The starting design is a nanobody set against a mostly helical patch of its target, a bacterial phosphomevalonate dehydratase small subunit-like domain-containing protein. All structures and binding effects here are computed, not measured.

Target: MAETSWQARGVVRGVADGAALVSQTALSFLGDLDIRSGRVVGRSSDLCGECVAGRVLVLPASRGSAGAWRFLYQLKMHDTHPAALILREMPDPSVTQGAILAEVPVVVAPEGTFWTNMRGGDILRVDGSSGRIERCQR

Starting nanobody: QVQLQESGGGLVQAGGSLRLSCAASGSITSGDLVGWYRQAPGKQREFVAISFLEITRYAGSVKGRFTISRDNAKNTVYLQMNSLEPEDTAVYYCNVRNEDNAYWGQGTQVTVSA

Computed backbone of the complex, before any changes:
Amino acid sequence: MAETSWQARGVVRGVADGAALVSQTALSFLGDLDIRSGRVVGRSSDLCGECVAGRVLVLPASRGSAGAWRFLYQLKMHDTHPAALILREMPDPSVTQGAILAEVPVVVAPEGTFWTNMRGGDILRVDGSSGRIERCQR
Amino acid sequence: QVQLQESGGGLVQAGGSLRLSCAASGSITSGDLVGWYRQAPGKQREFVAISFLEITRYAGSVKGRFTISRDNAKNTVYLQMNSLEPEDTAVYYCNVRNEDNAYWGQGTQVTVSA
């Protein structure tokens, strides 16, 4: 029986859904993304060339400097921001604050079956208040 | 280097109100991100409210009861807390973030009795 629901830790409230964009590497919101397009331009990222706009980003970690909050706000203003973040590790405070400003739900999923069951392109619904992650039918 | 000093905490009965103040030693502009966070004993620090430009955001548990504001001329950030509940008991921390740095106050205790 395939799992369609997982419990994570809610970090930034809100509900969103979108096609999963799965990475094995950390993503830097300051250096890896082009604000106007939402495209990953960081060459060290395994998502390079992909667009994050409207996607549920599934990342082992997100990295940010003191400026990540402002960058996330700017993505929101260009409507190129991701729909939600699912992380293995707690994000830096600057990333969290930026996600709050941009109204991007954030959850931290524990080690377990979520990570082994996750595939790019699955439609996921993320609830940042409850921590619930659901795989939706296409 | 900016130093932040919170004040206005104390003991209050459930249903009551408090106004917290955070005085900054340097200039605060509308382009700075300001916020309030809280930490109850044995729990992790949690988001309460932030303000940036014309935008305010609140934790779901405090929305409608708490209001963040600021007076940039006085380099002061405020948190008006109404309809207080025992679950609001925590140390409240002020935070200011500019383009280069983040600053935190030492906190002020708020205790809400039943």

Numbering runs sequentially along each chain, not by an antibody scheme. The binder's Leu33 in CDR1, Phe47 in the framework, and Ile50, Phe52 and Ile55 in CDR2 cover a hydrophobic surface formed by target Trp69, Tyr73, Ile100 and Leu101. Binder Tyr37, Asn95 and Arg97 hydrogen-bond to target Gln97. Binder Arg57 forms a salt bridge with target Glu103 and hydrogen-bonds to the backbone of target Ile100 and Leu101. Each step alters the best binder so far, called the reference.

Problem: What happens on changing leucine 33 to histidine, phenylalanine 52 to valine and isoleucine 55 to methionine?

Solution: This is expected to hurt badly. The original side chains touch target Trp69, Tyr73, Gln97 and Leu101, whereas the variant cannot be placed reliably. Reduced hydrophobic cover is a plausible cause.

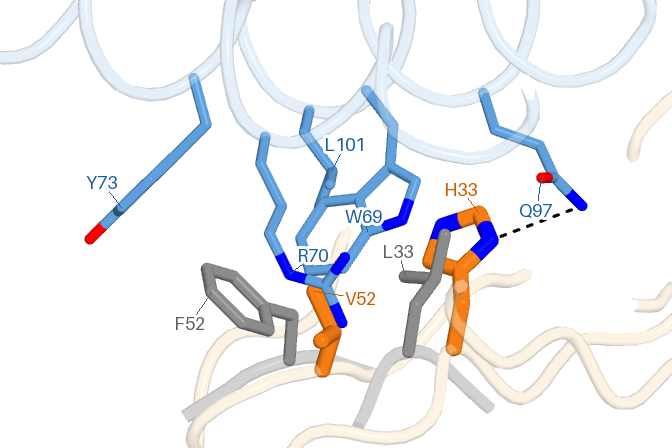
Leucine 33 to histidine and phenylalanine 52 to valine, old side chains in gray and new in orange, with target Trp69, Tyr73 and Leu101 in blue. Each close-up shows one of several predicted models, with close polar atoms joined by dashes; some don't hold up in repeat predictions, and the text doesn't count them.

Problem: What about arginine 97 to asparagine and asparagine 98 to threonine, in CDR3?

Solution: The pair is expected to help, and becomes the reference. Binder Asn97 still meets target Trp69 and hydrogen-bonds to target Gln97, while position 98 stays peripheral. Binder Arg57 loses its bonds to the target backbone, but a compact, neutral residue at 97 may fit well enough to compensate.

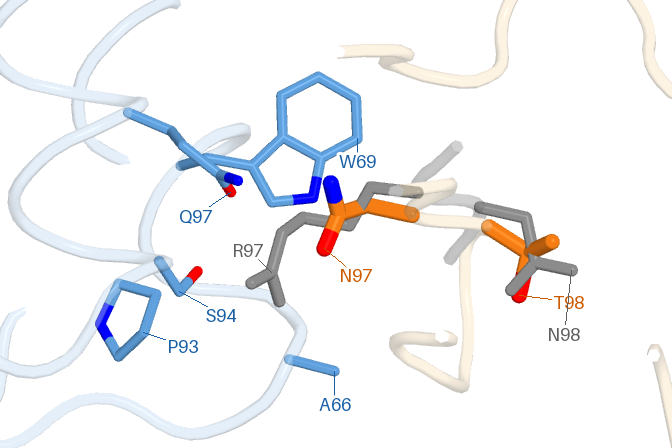
Arginine 97 to asparagine and asparagine 98 to threonine, near target Trp69, Ser94 and Gln97.

Problem: How does CDR2 take isoleucine 50 to arginine and isoleucine 55 to leucine?

Solution: Binding is expected to suffer greatly. Binder Ile50 rests on target Ile100 and Leu101, and binder Ile55 on target Tyr73. No dependable pose emerges afterward, perhaps because arginine brings a charge onto a greasy surface.

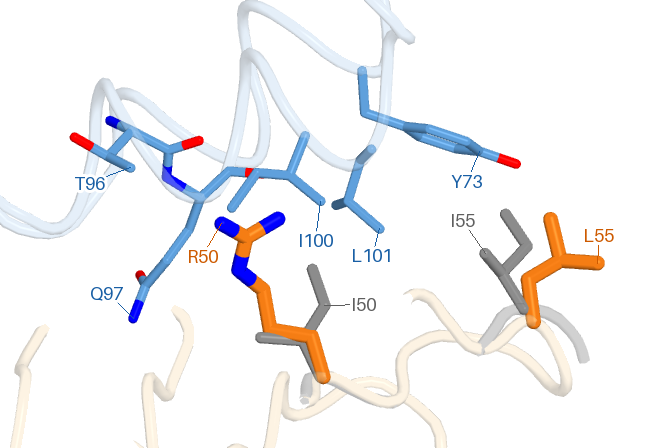
Isoleucine 50 to arginine and isoleucine 55 to leucine, overlaid on the earlier pose with target Tyr73, Ile100 and Leu101.

Problem: What follows from leucine 33 to arginine and asparagine 97 to lysine?

Solution: These swaps are expected to hurt severely. Both original residues lie against target Trp69, and the variant's placement is uncertain. Two long, positive side chains may be hard to accommodate there, with target Arg70 nearby.

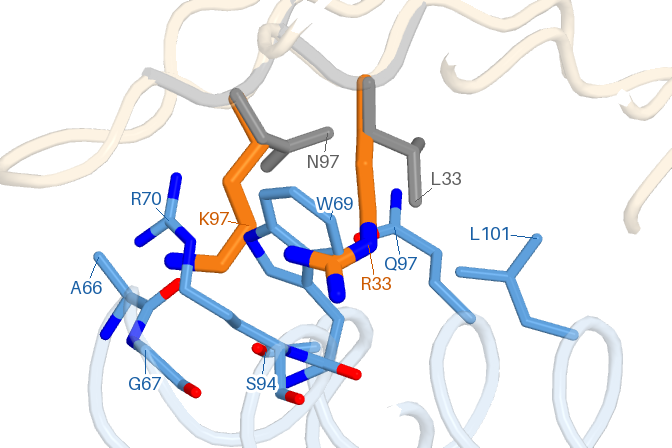
Leucine 33 to arginine and asparagine 97 to lysine, overlaid on the earlier pose with target Trp69, Arg70 and Gln97.

Problem: How do glutamate 99 to glycine, asparagine 101 to histidine and alanine 102 to methionine fare?

Solution: They are expected to help, and all three carry forward. Binder position 99 trades contact with target Arg70 for a backbone-to-backbone hydrogen bond with target Gly67, possibly through glycine's flexibility. Binder Met102 reaches target Pro93 and Ser94, which alanine does not, while binder His101 stays marginal. Binder Arg57 regains its backbone bonds, and binder Asn97 adds one to the backbone of target Ala66.

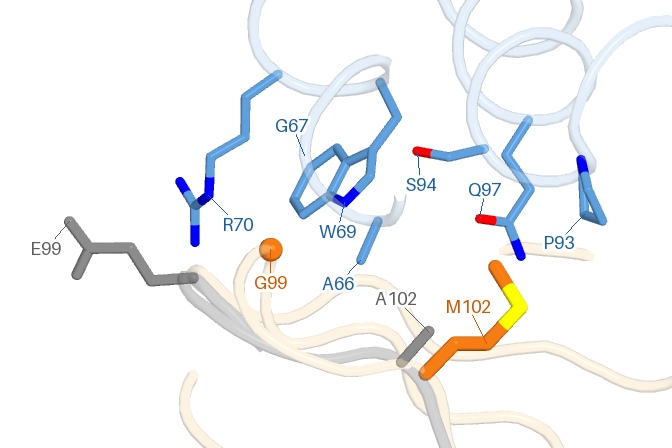
Glutamate 99 to glycine and alanine 102 to methionine, with target Gly67, Pro93 and Ser94.

Problem: What comes of asparagine 97 to leucine, threonine 98 to asparagine and histidine 101 to aspartate?

Solution: The step is expected to hurt. Leucine nestles against target Ala66, Trp69 and Gln97, but its side chain cannot make asparagine's hydrogen bonds to them. The other two positions have little contact before or after, so those missing bonds are a reasonable suspect.

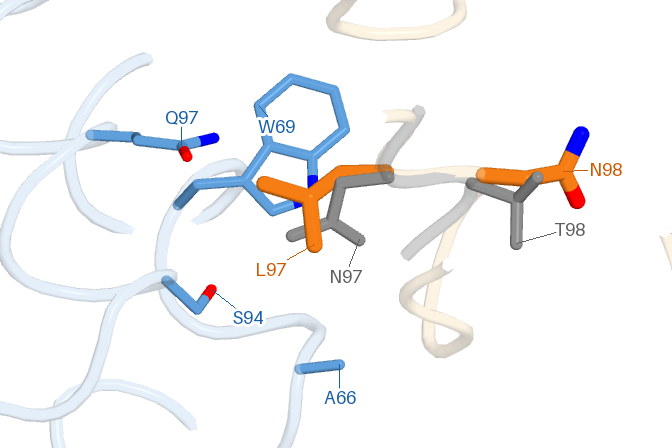
Asparagine 97 to leucine and threonine 98 to asparagine, with target Ala66, Trp69 and Gln97.

Problem: And asparagine 95 to lysine, glycine 99 to tyrosine and methionine 102 to glutamine?

Solution: Together they are expected to hurt a great deal. They disturb three CDR3 contacts at once: hydrogen bonds to target Gln97 and Gly67, and packing against target Pro93 and Ser94. The new arrangement is too uncertain to interpret.

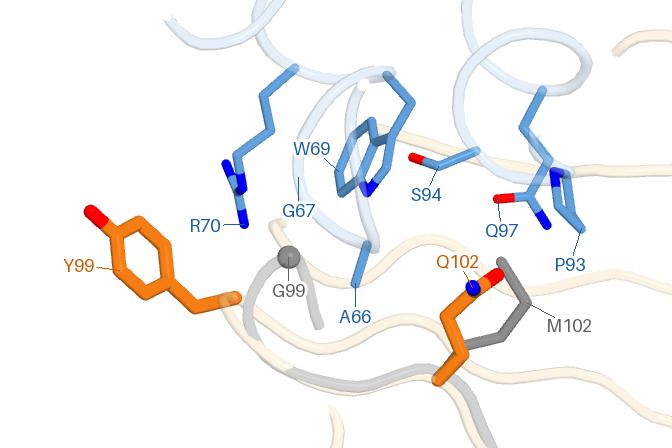
Methionine 102 to glutamine and glycine 99 to tyrosine, overlaid on the earlier pose with target Gly67, Pro93 and Ser94.

Problem: What is the effect of aspartate 32 to leucine and asparagine 97 to histidine?

Solution: Considerable harm is expected. Binder position 32 goes from slight contact to none that lasts. Histidine keeps the hydrogen bond to target Gln97 but drops those to target Ala66 and Trp69. Its ring may shift the interface, since binder Leu33 also leaves target Leu101.

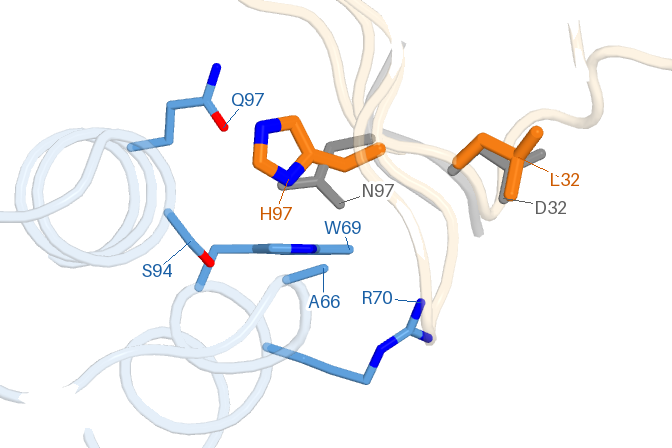
Asparagine 97 to histidine and aspartate 32 to leucine, with target Ala66, Trp69 and Gln97.

Problem: Where do phenylalanine 52 to isoleucine, glycine 99 to serine and aspartate 100 to asparagine lead?

Solution: This combination is expected to hurt. Serine adds hydrogen bonds to target Trp69 and Arg70, and binder position 100 still only grazes target Ala66. Isoleucine, however, misses target Tyr73, and binder Leu33 loses target Leu101. The lost packing may outweigh the added bonds.

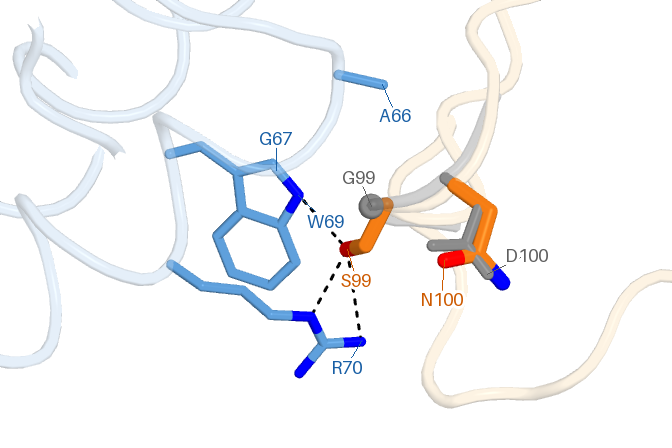
Glycine 99 to serine and aspartate 100 to asparagine, with target Gly67, Trp69 and Arg70.

Problem: What about leucine 53 to phenylalanine, arginine 57 to glutamine and threonine 98 to asparagine?

Solution: The trio is expected to hurt sharply. Glutamine still touches target Ile100 but forfeits the salt bridge to target Glu103 and both backbone bonds, probably the main cost. Binder positions 53 and 55 also lose target Tyr73. New contacts, including a bond from binder Asn98's backbone to target Arg70, do not appear to compensate.

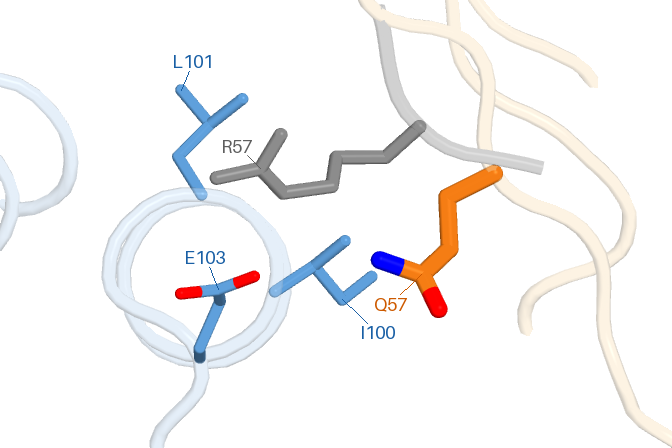
Arginine 57 to glutamine, with target Ile100, Leu101 and Glu103.

Problem: How do valine 34 to alanine, phenylalanine 52 to histidine and asparagine 97 to leucine play out?

Solution: They are expected to hurt substantially, and yield no trustworthy pose. Binder Val34 has no steady target contact, though it might support the fold. Histidine is more polar than the ring covering target Trp69, Tyr73 and Leu101, while leucine removes a hydrogen-bonding side chain. Any of these could contribute.

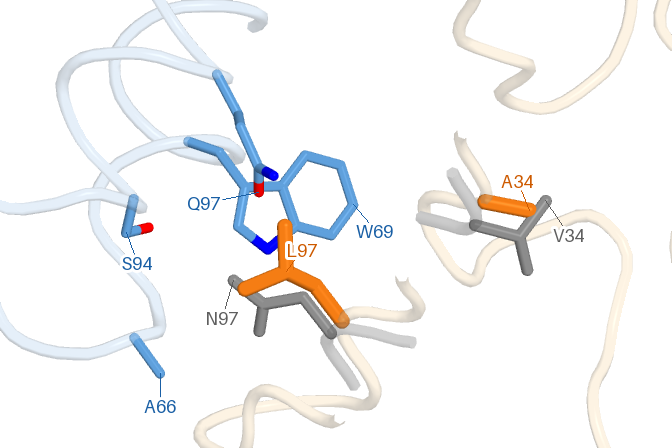
Asparagine 97 to leucine and valine 34 to alanine, with target Ala66, Trp69 and Gln97.

Problem: What happens with glycine 31 to phenylalanine, isoleucine 50 to glycine and glycine 99 to arginine?

Solution: A large loss is expected, and where the binder sits becomes unclear. The original glycines bond through their backbones to target Arg70 and Gly67, and bulky replacements may distort those loops. Removing the isoleucine side chain would also uncover part of target Ile100 and Leu101.

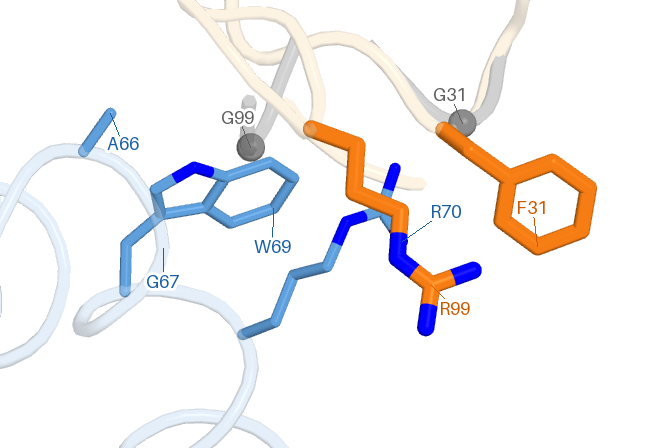
Glycine 99 to arginine and glycine 31 to phenylalanine, overlaid on the earlier pose with target Gly67 and Arg70.

Problem: What of arginine 57 to histidine, glycine 99 to leucine and aspartate 100 to glutamate?

Solution: These are expected to hurt heavily. Histidine, shorter and mostly neutral, keeps only the packing against target Ile100, losing the salt bridge and backbone bonds. Leucine gives up the bond to target Gly67, and glutamate, like aspartate, merely brushes target Ala66.

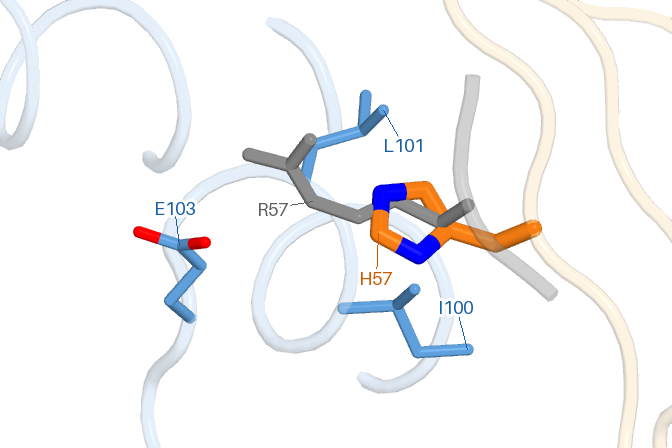
Arginine 57 to histidine, with target Ile100, Leu101 and Glu103.

Problem: How does the binder take phenylalanine 52 to tyrosine, isoleucine 55 to valine and threonine 98 to asparagine?

Solution: The set is expected to help, and becomes the reference. Tyrosine preserves the aromatic cover over target Trp69, Tyr73 and Leu101, and valine still meets target Tyr73. Binder Asn98 gains a backbone bond to target Arg70, while binder Gln44 loses its bond to target Arg9. The same swap at 98 appears in two losing steps, and no single swap can be credited.

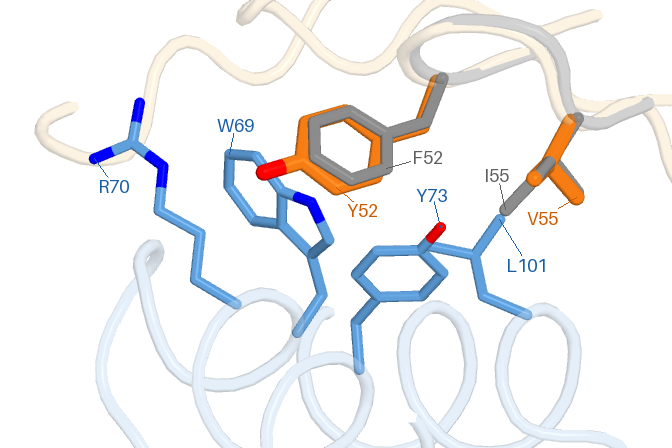
Phenylalanine 52 to tyrosine and isoleucine 55 to valine, with target Trp69, Tyr73 and Leu101.

Problem: What results from leucine 53 to threonine and glycine 99 to leucine?

Solution: The pair is expected to hurt. Binder position 53 loses a faint contact with target Tyr73. The new leucine keeps the bond to target Gly67 and leans on target Arg70, but binder Asn97 loses target Ala66, and binder Asn98's bond moves from target Arg70 to Trp69. The added bulk may be reshaping CDR3.

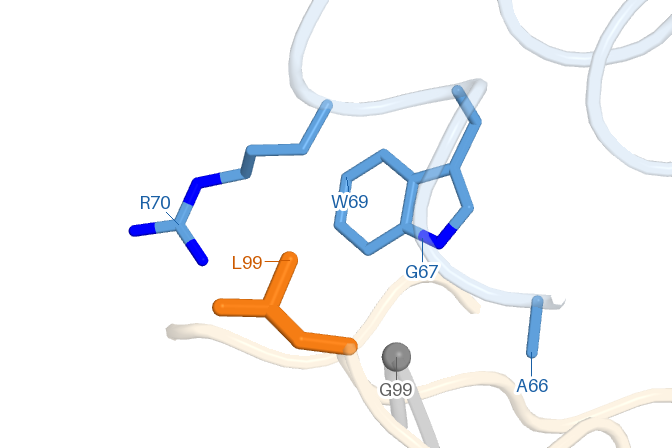
Glycine 99 to leucine, with target Ala66, Gly67 and Arg70.

The best design overall carries Tyr52, Val55, Asn97, Gly99, His101 and Met102, with position 98 back at its original asparagine. It is predicted to bind far better than the start, with a confidently modelled interface.

Final nanobody: QVQLQESGGGLVQAGGSLRLSCAASGSITSGDLVGWYRQAPGKQREFVAISYLEVTRYAGSVKGRFTISRDNAKNTVYLQMNSLEPEDTAVYYCNVNNGDHMYWGQGTQVTVSA

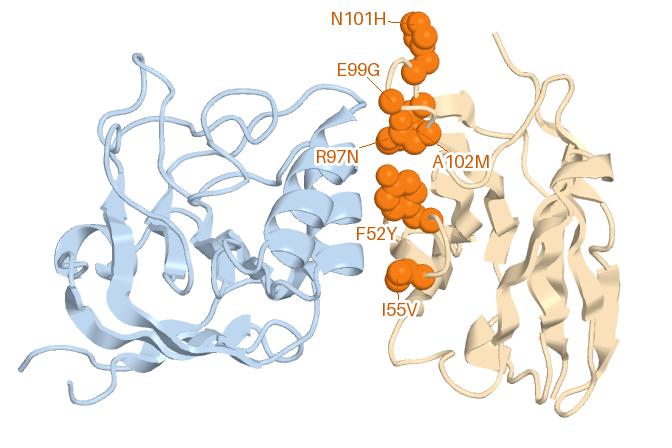
The final complex, with the target pale blue, the binder pale orange and side chains that differ from the start as orange spheres.

The predictions favor hydrophobic cover over target Trp69, Tyr73, Ile100 and Leu101, supplied by binder Leu33, Phe47 and Ile50, tyrosine or phenylalanine at 52, and valine or isoleucine at 55. Beside that patch, they favor binder Arg57, long and charged enough to engage both target Glu103 and the nearby backbone.

Target Gln97 appears best served by neutral hydrogen-bonding partners: binder Tyr37, Asn95 and Asn97. Further along CDR3, the favored design has glycine at 99, close to target Gly67, and methionine at 102, against target Pro93.

Because the swaps come in groups, lessons about single positions remain inferences. Still, the predictions argue against positive charge at binder positions 33, 50 and 95, larger residues in place of Asn97 or Gly99, smaller or more polar substitutes such as valine or histidine at 52, and giving up Arg57.